The target is a DUF433 domain-containing protein from candidate division MSBL1, possibly one domain of a longer chain. The site is a patch of helices and neighbouring loops that mixes charged and hydrophobic side chains, and the binder is a nanobody.

Target sequence: MSEVKGKGSKIVKNEEVLGGKPRIEGTRIGVVDIVELYSELDYHPERIATELDLRIEQVFSALQYFYEHPNEIREEMKKRRNCSKNG

Starting nanobody: QVQLVESGGGLVQAGGSLTLSCVASGRTDEIRSMGWFRQAPGKEREFVAAISIFGRNTNYADSVKGRFTISRDDAKNTVYLQMNSLKPEETAVYYCAAGFYLYVPRSSESYHYWGQGTQVTVSS

Numbering is sequential along each chain, with no antibody scheme. Every structure and every effect on binding here is computed, and none is measured. Each candidate adds mutations to the template, meaning the best nanobody so far.

The first candidate has D to R at position 29 in CDR1, I to R at position 53 and G to D at position 55 in CDR2, and F to T at position 100 in CDR3. Predicted affinity falls sharply, and no reliable pose emerges. In the template, D29 rests against target L18 and hydrogen bonds with L18 and R28, while F100 lies against target R80. An arginine facing R28 could be repelled, but any of the four mutations may contribute.

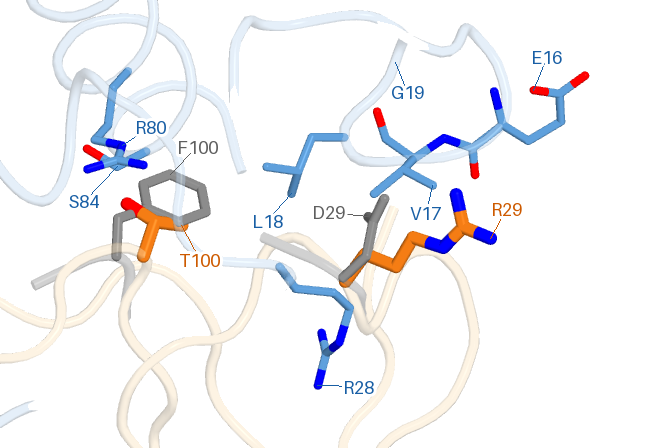
Positions 29 (D to R) and 100 (F to T), overlaid on the earlier pose, with old side chains gray, new ones orange and target residues including L18, R28 and R80 blue. Dashes in these pictures mark polar contacts in a single prediction; the text follows the consensus of the predictions, so the two can differ.

With F to L at position 100 and Y to S at position 101, both in CDR3, predicted affinity holds steady. L100 keeps the backbone hydrogen bond to target R80 but packs against S84 instead. S101 replaces ring packing on target E36 with a hydrogen bond, and the nanobody's N57 loses its bond to target E51. Together, the two rings seem dispensable.

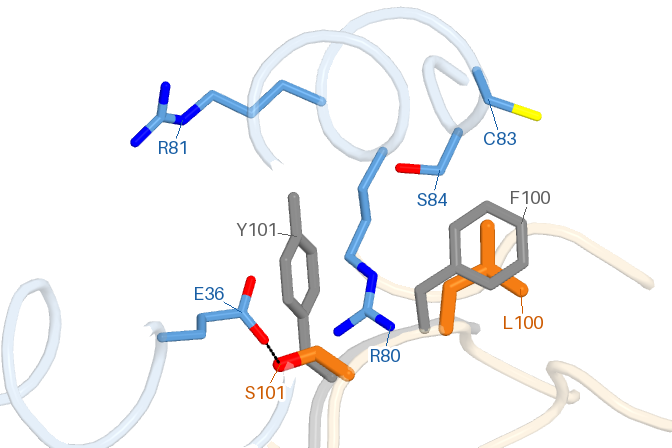
F to L at position 100 and Y to S at position 101, near target E36, R80 and S84.

G to V at position 55 is predicted to bind about as well as the template. Glycine only grazes target E51, whereas valine packs against E51 and L52. The N57 hydrogen bond disappears again, perhaps cancelling the gain.

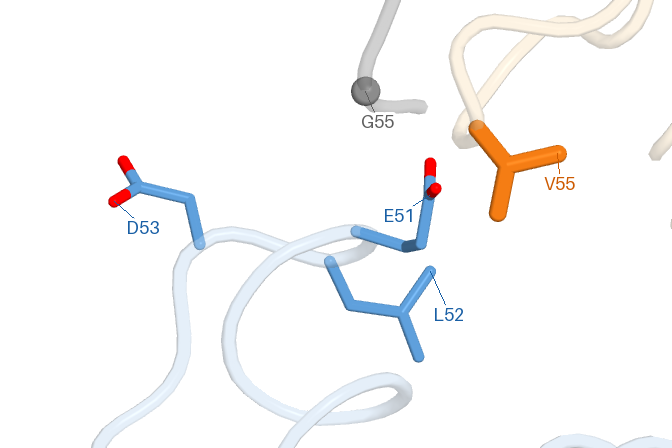
G to V at position 55, beside target E51 and L52.

Next come F to I at position 54, N to D at position 57, F to Y at position 100 and Y to F at position 113. Predicted affinity is essentially unchanged. In CDR2, I54 gives up phenylalanine's packing on target R28 and I29, and D57 brings a like charge near target E51, although the backbones of R56 and D57 bond to it. Y100 retains target R80 and adds C83, while Y101 leaves target E36. Position 113 in CDR3 makes no lasting contact either way.

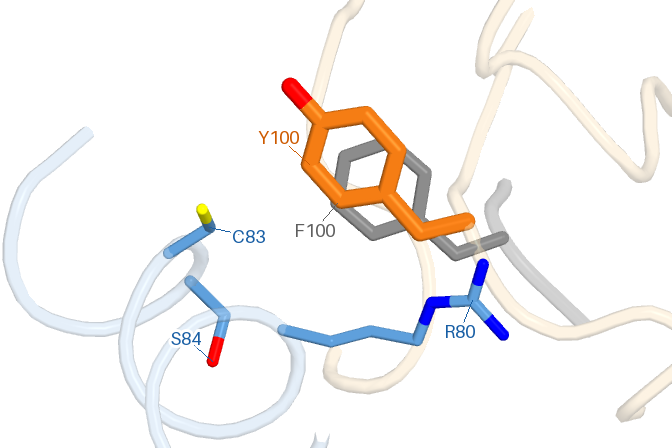
F to Y at position 100, with target R80, C83 and S84.

F to D at position 100, on its own, is predicted to bind worse and yields no dependable pose. An acid near target R80 might look attractive, but phenylalanine, leucine and tyrosine all offer nonpolar surface that aspartate lacks, which probably matters more here.

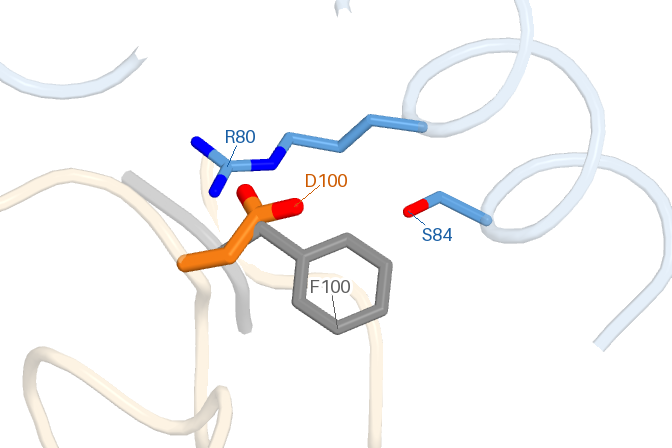
F to D at position 100, near target R80 and S84.

Another candidate combines D to F at position 29, R to I at position 32, G to D at position 55 and Y to W at position 113. It is predicted to bind far worse, with an uncertain pose. The template's R32, in CDR1, forms a salt bridge with target D33 and a hydrogen bond to the backbone of R28. Isoleucine can make neither, and D29's carboxylate is gone too, though the causes cannot be separated.

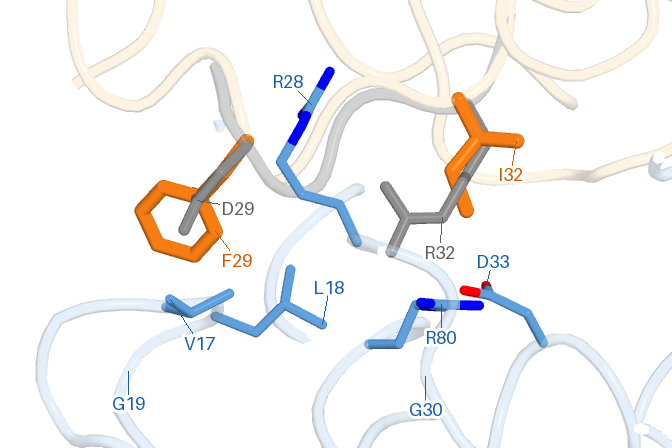
R to I at position 32 and D to F at position 29, overlaid on the earlier pose, with target L18, R28 and D33.

Pairing D to E at position 29 with Y to S at position 101 leaves predicted affinity where it was. E29 only brushes target L18, and S101 hydrogen bonds to target E36. Keeping the negative charge near target R28 may make up for losing aspartate's exact contacts.

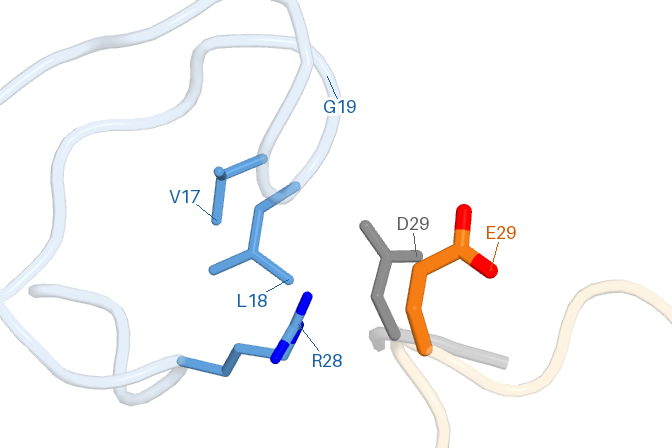
D to E at position 29, beside target L18 and R28.

Predicted affinity falls with R to H at position 32, and the pose becomes unreliable. Histidine is shorter and mostly uncharged, so it probably cannot reproduce arginine's links to target D33 and R28.

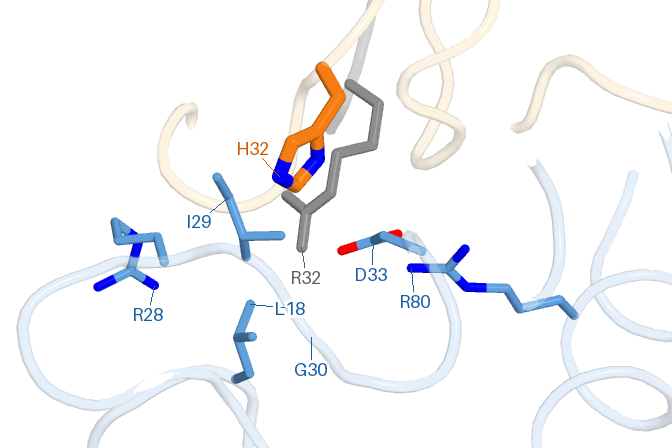
R to H at position 32, with target R28, D33 and R80.

D to G at position 29 together with E to L at position 30 brings a large fall in predicted affinity. No convincing pose remains. This strips two acids from CDR1, removing D29's side-chain contacts with target L18 and E30's salt bridge with target K21, so E30's own importance stays unresolved.

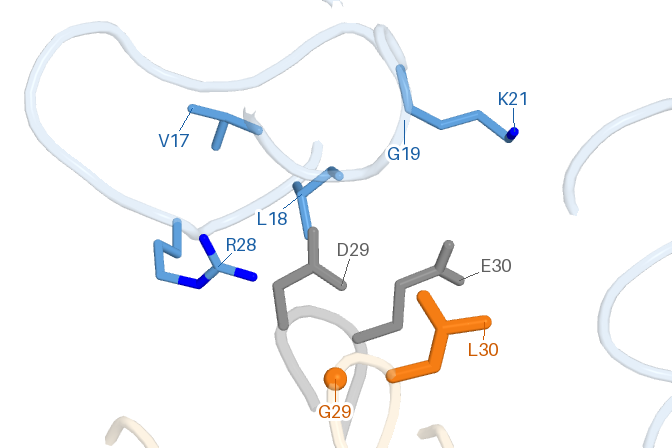
D to G at position 29 and E to L at position 30, near target L18, K21 and R28.

D to I at position 29 alone is predicted to bind much worse, also without a trustworthy pose. Isoleucine might suit target L18 as a packing partner, but it cannot accept a hydrogen bond from that backbone or complement R28's charge.

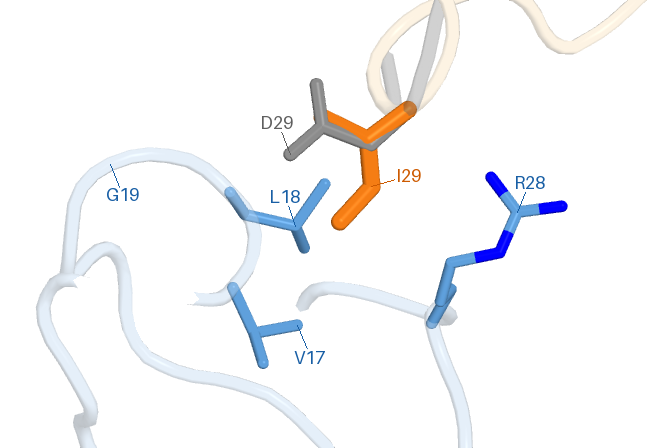
D to I at position 29, overlaid on the earlier pose, with target L18 and R28.

For N to T at position 57 plus Y to T at position 101, predicted affinity hardly moves. The threonines make only glancing contact with target E51 and E36 respectively, suggesting that the old hydrogen bond and ring packing contribute little.

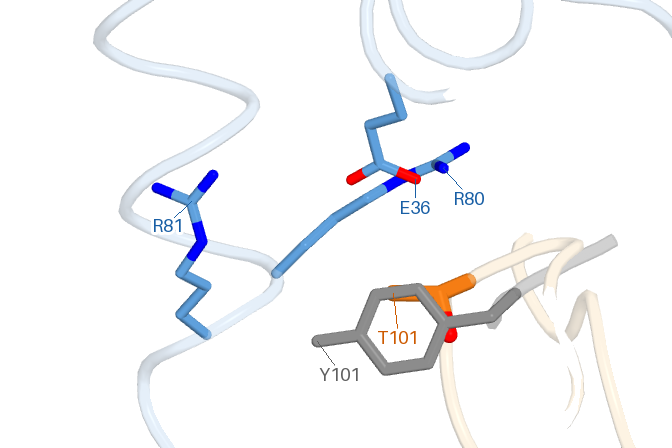
Y to T at position 101, near target E36, R80 and R81.

With D to L at position 29, predicted affinity falls and the pose is doubtful. Leucine is shaped much like aspartate, so the missing carboxylate beside target L18 and R28 is the likely cause.

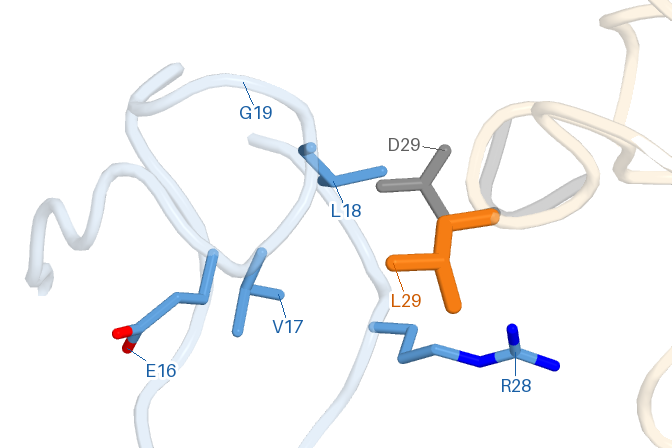
D to L at position 29, beside target L18 and R28.

Y to S at position 101, taken alone, makes no real difference to predicted affinity. This time serine scarcely reaches target E36, so neither its earlier hydrogen bond nor tyrosine's packing appears essential.

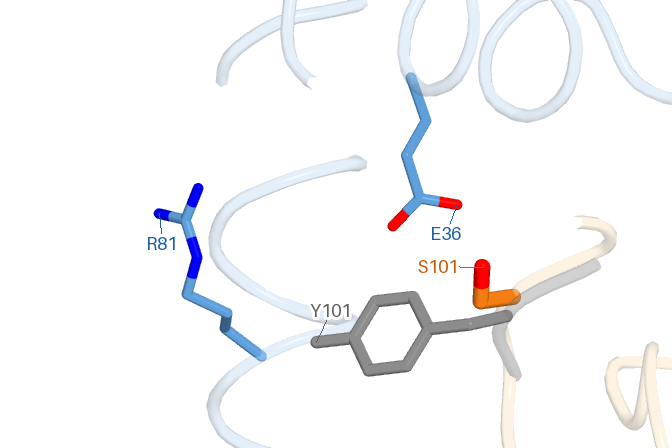
Y to S at position 101, with target E36 and R81.

Combining N to Y at position 57 with F to L at position 100 makes predicted affinity rise. Y57 keeps the hydrogen bond to target E51 and adds packing against L37, Y43 and E51. L100 preserves both contacts with target R80, and the nanobody's H112 gains a bond to that residue's backbone. Covering more nonpolar surface is a plausible explanation, although tyrosine is never tested alone. Both mutations enter the template.

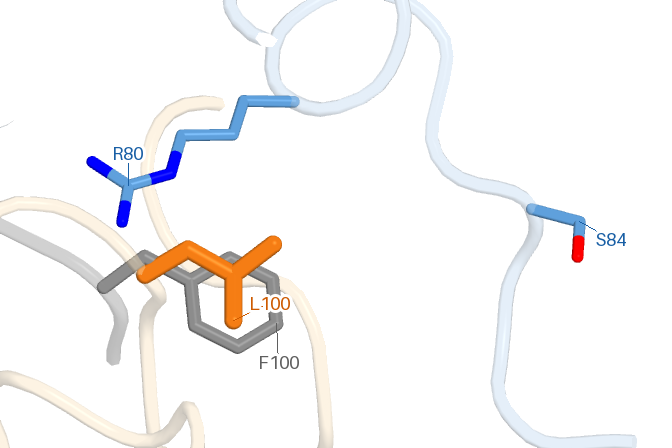
F to L at position 100, near target R80 and S84.

On that template, G to L at position 55 is predicted to bind better. Leucine packs against target L52, where glycine had no lasting contact. The nanobody's E30 now meets target L18 and the backbone of its L102 bonds to target E36, while Y57 loses its packing. Valine made no difference in the earlier template, so the gain may depend on leucine's reach or its new surroundings. L55 is carried forward.

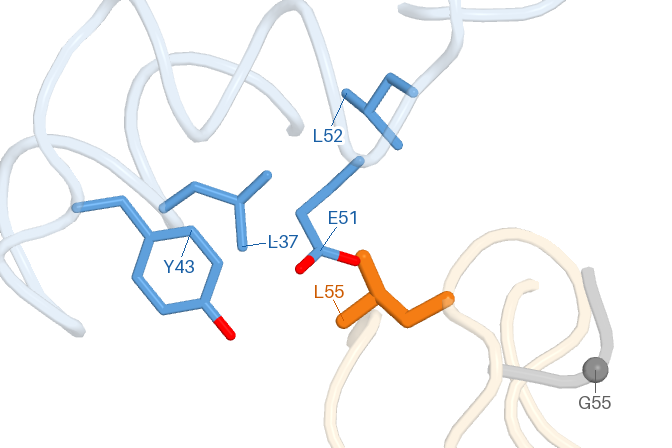
G to L at position 55, with the old binder overlaid on the new pose, near target L37, Y43, E51 and L52.

The next candidate has F to L at position 54, Y to N at position 57, Y to R at position 101 and L to V at position 102. Predicted affinity rises, and all four are kept. R101 forms salt bridges with target E36 and E40 and packs against R80 and R81, whereas tyrosine offered packing and a hydrogen bond to R81's backbone. V102 retains leucine's contacts with target D33, L37 and E36, adding packing on E36. Position 54 shifts from target R28 to D33, and position 57 has no steady contact before or after. Charge pairing is an appealing explanation, but no mutation here is isolated.

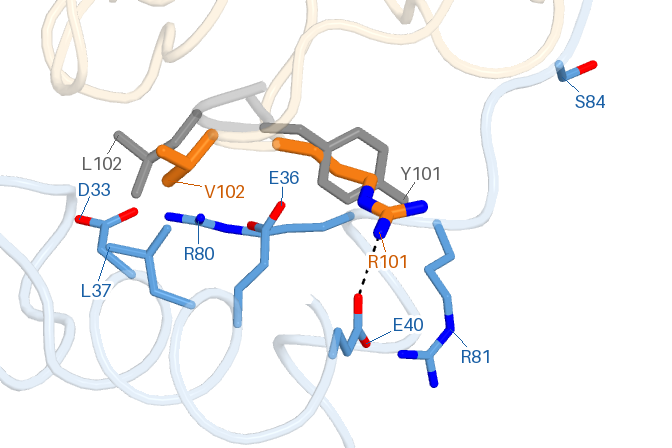
Y to R at position 101 and L to V at position 102, with target D33, E36, L37 and E40.

That candidate is the best overall, predicted to bind far better than the start, with moderate confidence in its interface. It carries L54, L55, L100, R101 and V102, with position 57 back to asparagine.

Final nanobody: QVQLVESGGGLVQAGGSLTLSCVASGRTDEIRSMGWFRQAPGKEREFVAAISILLRNTNYADSVKGRFTISRDDAKNTVYLQMNSLKPEETAVYYCAAGLRVYVPRSSESYHYWGQGTQVTVSS

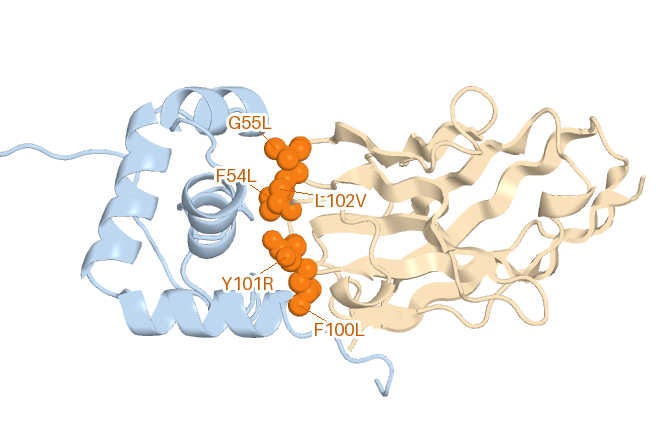
The final complex, with the target pale blue, the binder pale orange and side chains that differ from the start as orange spheres.

The predictions favor a charged CDR1: an acid at position 29 by target L18 and R28, arginine at position 32 for target D33 and, less certainly, glutamate at position 30 for target K21. They favor leucine at position 55, which finishes against target L37, Y43 and E51, and a sizeable hydrophobic residue at position 100 against target R80. Position 101 is tolerant, with arginine a promising partner for target E36 and E40, while V102 and Y103 cover target L37 and L41. They argue against nonpolar residues at position 29, histidine at position 32 and aspartate at position 100.